A leucine in a loop of the bacterial ribosomal protein uL18, set among aromatic and basic side chains, marks the site addressed here by a helical minibinder of 86 residues. Every structure and effect described is computed, and none has been measured.

Target sequence: MISKPDKNKVRQKRHGRVRKNISGTAECPRLNVFRSNKNIYAQLIDDVAGVTLASASTLDKEISGGNKTEQASAVGALVAKRAVDKGVKEVVFDRGGYLYHGRVAALAEAARENGLEF

Starting binder: SSFFEKLREIAIALIREFLAGDKELLNKMIDIVENKRLSKNEFLGMFKFLRKYSGDEELFRRQIEQVIDDDEDDPEMVSFLRGVLQ

The predicted pose of the binder on its target:
């Protein structure tokens, strides 16, 4: 049986939900994820300079076949390879407001497997 | 993976999202999900609790809809998750 906190503690805990502002630099860019109905996009962003250092998406010709999750993994691998080619290793991951699950998680795990640290 | 394995993964993700500011409750609920065999109804109750506890029902709805989209080929999961939004 799940023990429930009392009413006073529950109200306090609701207000205690943590929010985090995520910002990238040239040395540790922000790996940002965005999704549309049919596509997923990953960008490495230097927020100080206001530029995108590398990107990949399901619109890239290198990414073909497979289901949506397999395509998300391919996007993660591709953006990681492009990042490594530019000397990027360490990033800060920005889910873009999406739950760490499904296609977003698949993208992130493939990026890690292909050389990005976060 | 099985229906219940997916439910556990989704539950853990939601717990971490919506209980980040309450480490004691977060750890307790993670332990329950990982170490007890919850029924479908128990998962439903847990997800509805997280929806109400969050204070951000719009974010909760959007994240459940994300999961529905990611699992569109799993009618049992889609049906369950739509019930969470009712």
């Amino acid at each position: 049986m799940i023990s429930k906190p009392d009413k006073n503690k529950v109200r306090q805990k609701r207000h205690g939900r943590v929010r985090k502002n995520i910002s990238g630099t040239a040395e540790c860019p922000r790996l940002n994820v965005f999704r549309s109905n049919k596509n997923i996009y990953a960008q490495l962003i230097d927020d100080v300079a206001g530029v995108t250092l590398a990107s990949a998406s399901t619109l890239d010709k290198e990414i073909s076949g497979g289901n949506k999750t397999e395509q998300a993994s391919a996007v993660g691998a591709l953006v990681a390879k492009r990042a490594v080619d530019k000397g990027v290793k360490e990033v800060v991951f920005d889910r873009g407001g999406y739950l760490y699950h499904g296609r977003v998680a698949a993208l992130a795990e493939a990026a890690r497997e292909n050389g990005l640290e976060f | 993976s099985s229906f219940f394995e997916k439910l556990r993964e989704i539950a853990i993700a939601l717990i971490r999202e919506f209980l980040a500011g309450d480490k004691e409750l977060l750890n307790k609920m993670i332990d329950i999900v990982e170490n007890k065999r919850l029924s479908k109804n128990e998962f439903l109750g847990m997800f509805k609790f997280l929806r109400k506890y969050s204070g951000d029902e719009e974010l909760f709805r959007r994240q459940i809809e994300q999961v529905i989209d990611d699992d569109e080929d799993d009618p049992e999961m889609v049906s369950f998750l739509r019930g969470v939004l009712q």

That leucine is the target's Leu99. The binder's first helix meets it with Ala13, Leu14 and Glu17, and the fourth with Gln63 and Gln66. Nearby, the binder's Asp69, Asp70 and Glu72 face a basic patch formed by the target's Arg35, Lys68 and Arg103. Each variant is built on the working design, the best so far, and compared with it.

As a result of L14D and D70E, predicted affinity falls sharply. No reliable binding pose emerges. The first substitution puts a charge where a leucine lay against the target's Leu99, and the second lengthens an acid that paired with the target's Arg35 and Arg103. Either could be responsible.

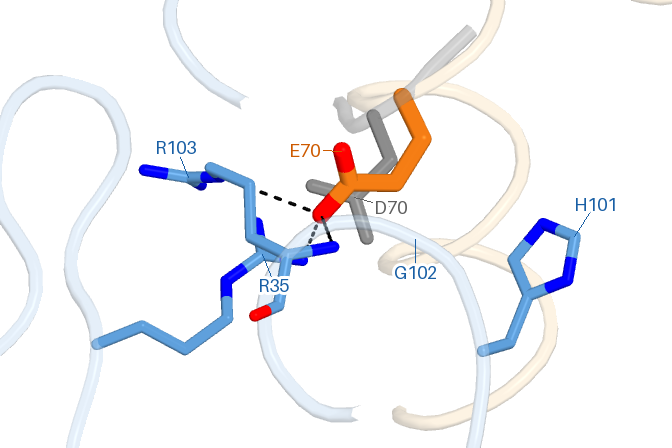
D70E beside the target's Arg35, His101, Gly102 and Arg103, with the old side chain gray, the new one orange and target residues blue. Each close-up shows one of several predicted models, with close polar atoms joined by dashes; the text follows the consensus of the predictions, so the two can differ.

E17G with K28E likely makes a much looser binder, again without a dependable pose. The binder's Lys28, in the second helix, has no consistent contact. Glycine at 17, however, gives up salt bridges to the target's Arg17 and Arg95 and may weaken the helix, making it the more plausible cause.

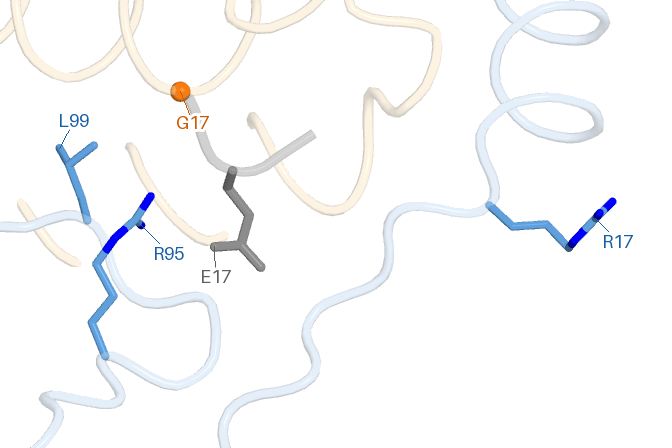
E17G with the target's Arg17, Arg95 and Leu99.

Once E17D and Q63H are introduced, the binder is predicted to hold more tightly. The shorter Asp17 keeps its salt bridge to the target's Arg95 but loses the one to Arg17. His63 gives up a hydrogen bond to the backbone of the target's Gly97, and both new residues still rest on Leu99. These contacts do not explain the gain. Both substitutions enter the working design.

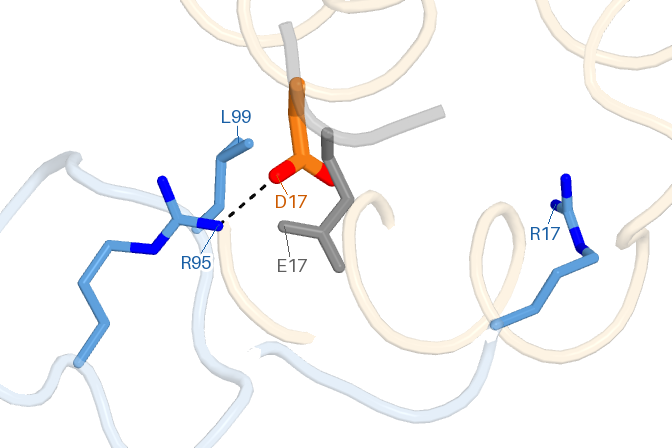
E17D with the target's Arg17, Arg95 and Leu99.

The expected effect of F18L and D71Y on affinity is beneficial. Phe18 has no stable contact by this stage, and Leu18 only grazes the target's His15 and Arg17. In the fourth helix, Asp71 scarcely reached the target's His101, whereas Tyr71 lies against it and forms a hydrogen bond. This probably outweighs the lost contact between the binder's Asp70 and the target's Gly102. Both are carried forward.

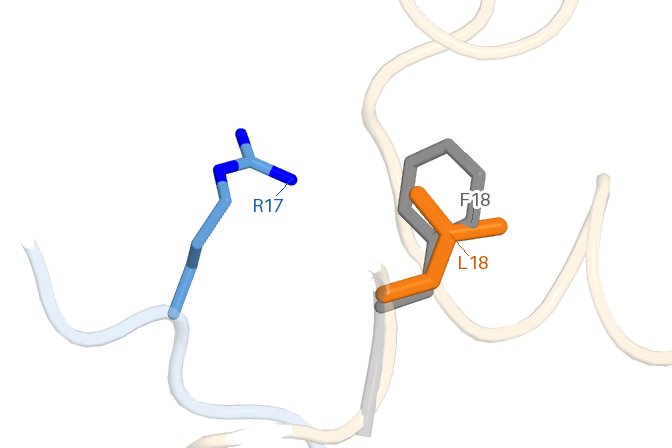
F18L near the target's Arg17, with the old binder superposed on the new pose.

With Y53K, Q66M and E72R, computed affinity drops steeply, and the pose becomes uncertain. The variant removes a third-helix ring from the target's His15 and turns the partner of the target's Lys68 positive. Methionine also lacks the amide with which the binder's Gln66 can hydrogen-bond to the Leu99 backbone. The three effects cannot be separated.

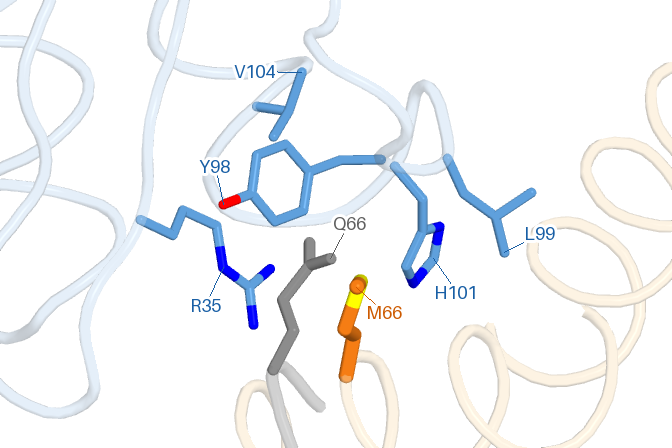
Q66M among the target's Arg35, Tyr98, Leu99, His101 and Val104.

Q66E with Y71F likely loosens binding. Glu66 preserves the glutamine's contacts, though it brings a charge against the target's Tyr98 and Leu99. Phe71 still lies on the target's His101 but has no hydroxyl for the hydrogen bond, and the binder's Val67 loses touch with that histidine. A weaker hold on His101 may contribute.

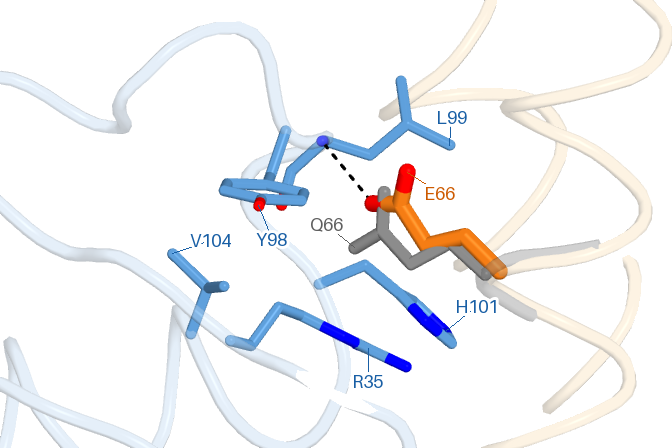
Q66E among the target's Arg35, Tyr98, Leu99, His101 and Val104.

Once D17T and Y71R are in place, the modelled binder is far weaker. Thr17 stays on the target's Leu99 but cannot form a salt bridge with Arg95. Arg71 hydrogen-bonds to the target's His101 without the tyrosine's packing. The pose moves, taking the binder's Ile10 off His101 and returning its Asp70 to Gly102. Trading an acid for a base may be costly on so positive a surface.

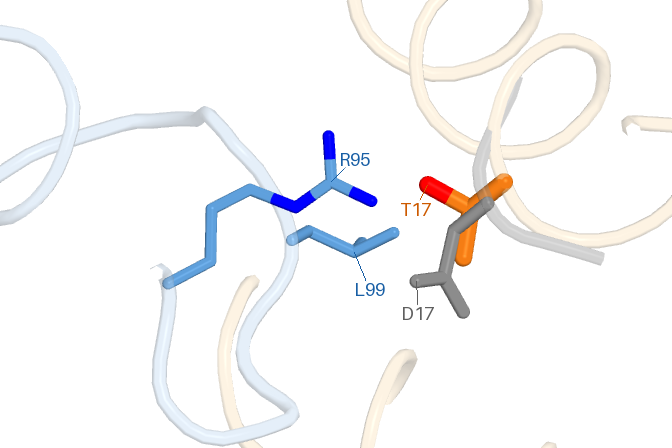
D17T with the target's Arg95 and Leu99.

For I10M, G21A and D70N, the predicted effect is strongly detrimental. No convincing pose remains. Met10 replaces a branched side chain on the target's His101, and Ala21 may strain a binder loop whose backbone bonds to the target's Gly16. Asn70 removes the charge that paired with the target's Arg35 and Arg103.

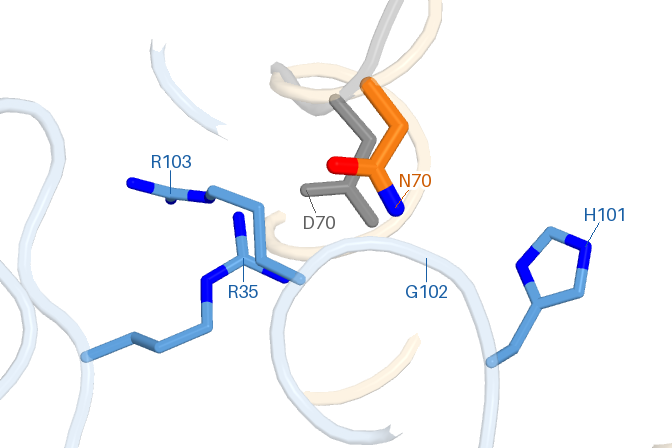
D70N beside the target's Arg35, His101, Gly102 and Arg103.

As a result of E9K, Y53I and Q66Y, predicted affinity decreases. Position 9 remains marginal to the interface, while Ile53 keeps contact with the target's His15 and adds a backbone hydrogen bond. Tyr66 lies against the target's Arg35 and Tyr98 in a shifted pose, with neither packing nor a hydrogen bond to Leu99. The ring may be too bulky for the glutamine's place.

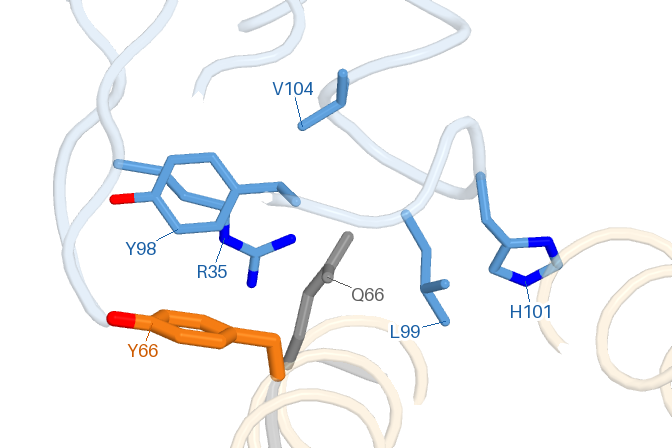
Q66Y among the target's Arg35, Tyr98, Leu99, His101 and Val104.

Together, I10A, A11S and D22N likely make a tighter binder. Asn22, in the binder's loop, forms a main-chain hydrogen bond with the target's Gly16, which Asp22 only brushed. Position 11 stays off the interface. Ala10 largely withdraws from the target's His101, as does Val67, but the binder's Ala13 and Asp70 now rest on it, the latter with a hydrogen bond. A smaller residue at 10 may allow this rearrangement. All three join the working design.

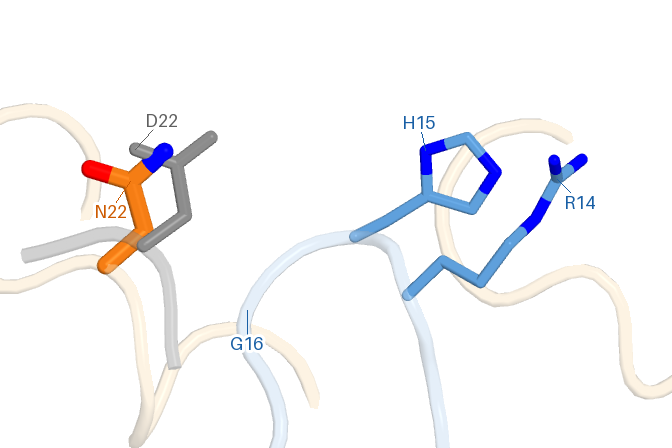
D22N beside the target's Arg14, His15 and Gly16.

Once R62M and H63L are introduced, binding is expected to weaken. Met62 reaches the target's Arg11, where Arg62 had no lasting contact, and Leu63 meets Leu99 as the histidine did. The pose shifts, but these fourth-helix contacts offer no clear reason for the decline.

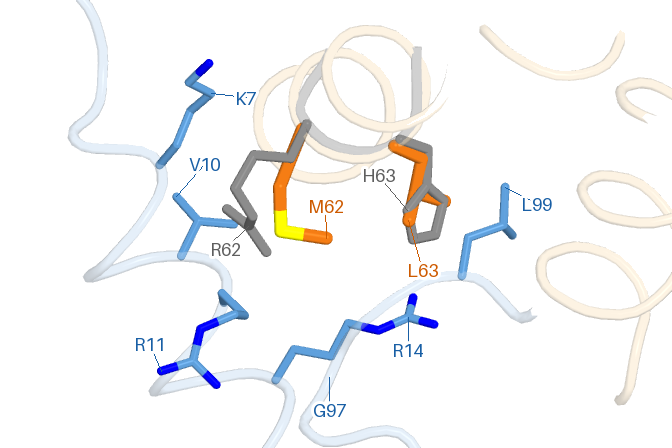
R62M and H63L with the target's Arg11, Arg14, Gly97 and Leu99, the old binder superposed on the new pose.

The computed effect of S54D and Q66I is severely detrimental, leaving no trustworthy pose. Asp54 adds a charge at the margin of the target's His15. Ile66 is branched and nonpolar, so it cannot reproduce the glutamine's side-chain bond to the Leu99 backbone, which seems the greater loss.

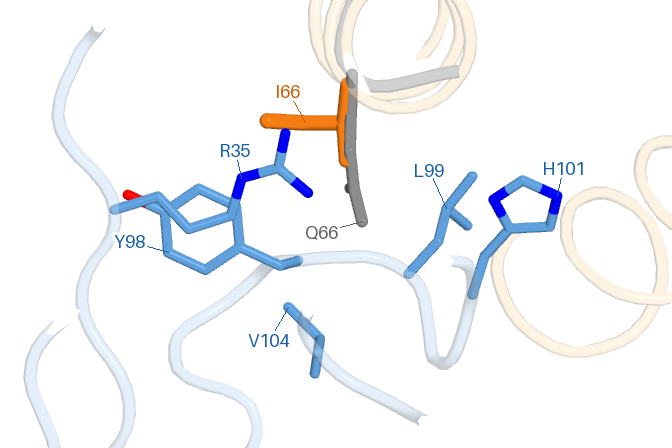
Q66I near the target's Tyr98, Leu99 and His101, with the variant superposed on the earlier pose.

With Q66M and D69A, predicted affinity falls a long way, and the binder finds no well-defined position. The amide at 66 is lost again, along with Asp69's salt bridges to the target's Arg35 and Arg103. The fourth helix thus gives up two polar anchors at once.

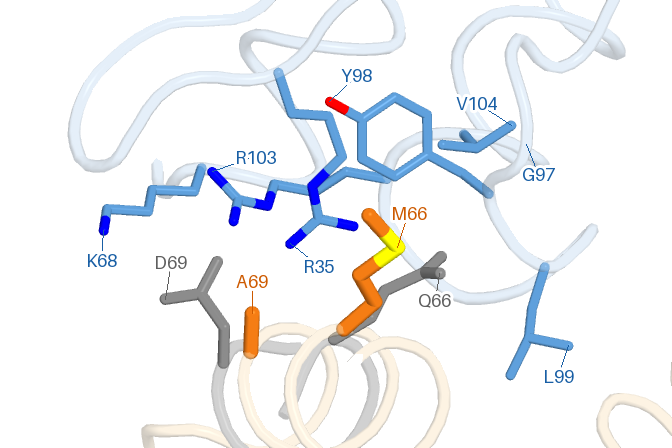
Q66M and D69A near the target's Arg35, Tyr98, Leu99 and Arg103, with the variant superposed on the earlier pose.

E9D with A20V likely makes the binder far looser, and its placement cannot be trusted. The original residues only skim the target's His101 and Gly16, so lost contacts explain little. Aspartate suits helices less well than glutamate, and valine may crowd the binder's loop.

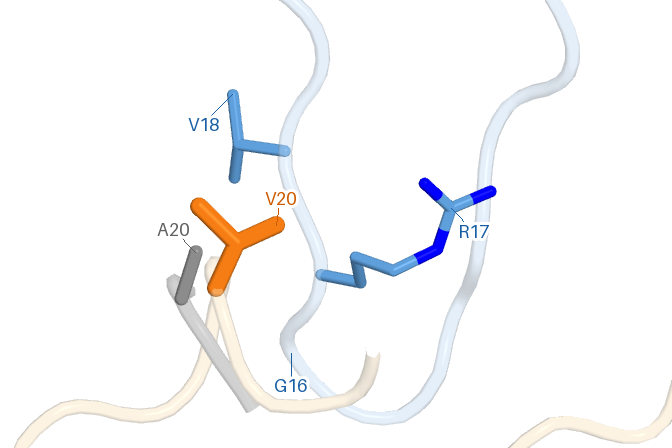
A20V near the target's Gly16, Arg17 and Val18, with the variant superposed on the earlier pose.

Once D17R, A20F and R62W are made, the binder is predicted to be much weaker. It has no credible pose. Arginine at 17 would face the target's Arg95 with a like charge, replacing attraction with repulsion. Phe20 adds bulk beside the target's Gly16, while Trp62 replaces a residue with no regular contact.

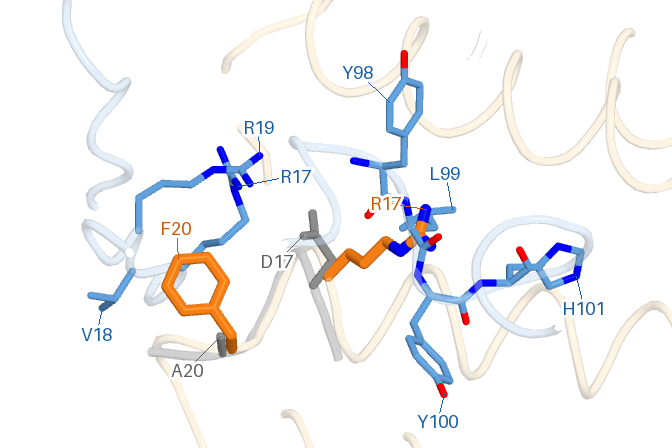
D17R and A20F near the target's Arg17, Val18, Leu99 and His101, with the variant superposed on the earlier pose.

For L18I, N22D and E72L, the expected effect on affinity is markedly detrimental. Ile18 grazes the target's Arg17 as the leucine did. Restoring Asp22 loses the main-chain bond to the target's Gly16, and Leu72 abandons both packing and a salt bridge with the target's Lys68. These losses at two edges of the site probably add up.

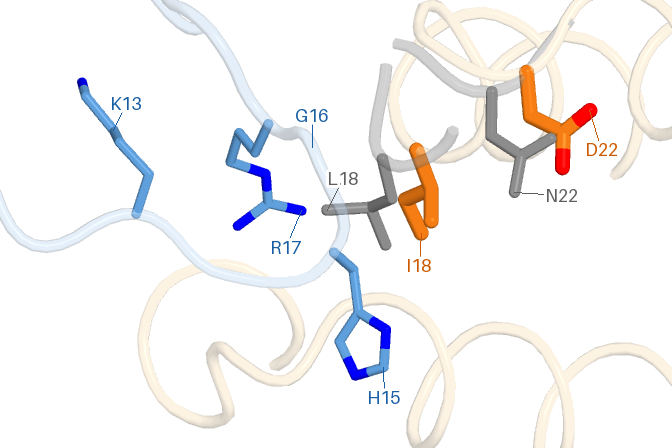
L18I and N22D beside the target's Lys13, His15, Gly16 and Arg17.

The best design overall carries I10A, A11S, E17D, F18L, D22N, Q63H and D71Y. Its interface is modelled with confidence, and it is predicted to bind far better than the starting binder.

Final binder: SSFFEKLREASIALIRDLLAGNKELLNKMIDIVENKRLSKNEFLGMFKFLRKYSGDEELFRRHIEQVIDDYEDDPEMVSFLRGVLQ

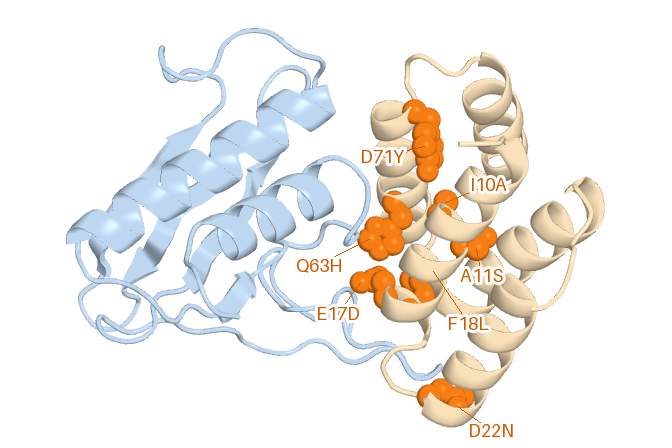
The final complex, with the target pale blue, the binder pale orange and side chains that differ from the start as orange spheres.

Because substitutions always came in groups, each positional preference is an inference. The predictions favor enclosing the target's Leu99 with the binder's Leu14, Asp17, His63 and Gln66, the last supplying a neutral amide to bond with the target backbone. They favor acids opposite the target's bases: Asp17 for Arg95, Asp69 and Asp70 for Arg35 and Arg103, and Glu72 for Lys68. The target's His101 appears best served by a tyrosine at binder position 71, offering both ring and hydroxyl, with small residues at 10 and 13. Along the target's His15 and Gly16, the preference is for the binder's Tyr53 and a compact loop of Ala20, Gly21 and Asn22. The changes to avoid, on these predictions, are neutralizing or reversing the interface acids, lengthening Asp70, charging position 14, replacing Gln66 and adding bulk at 20 or 21.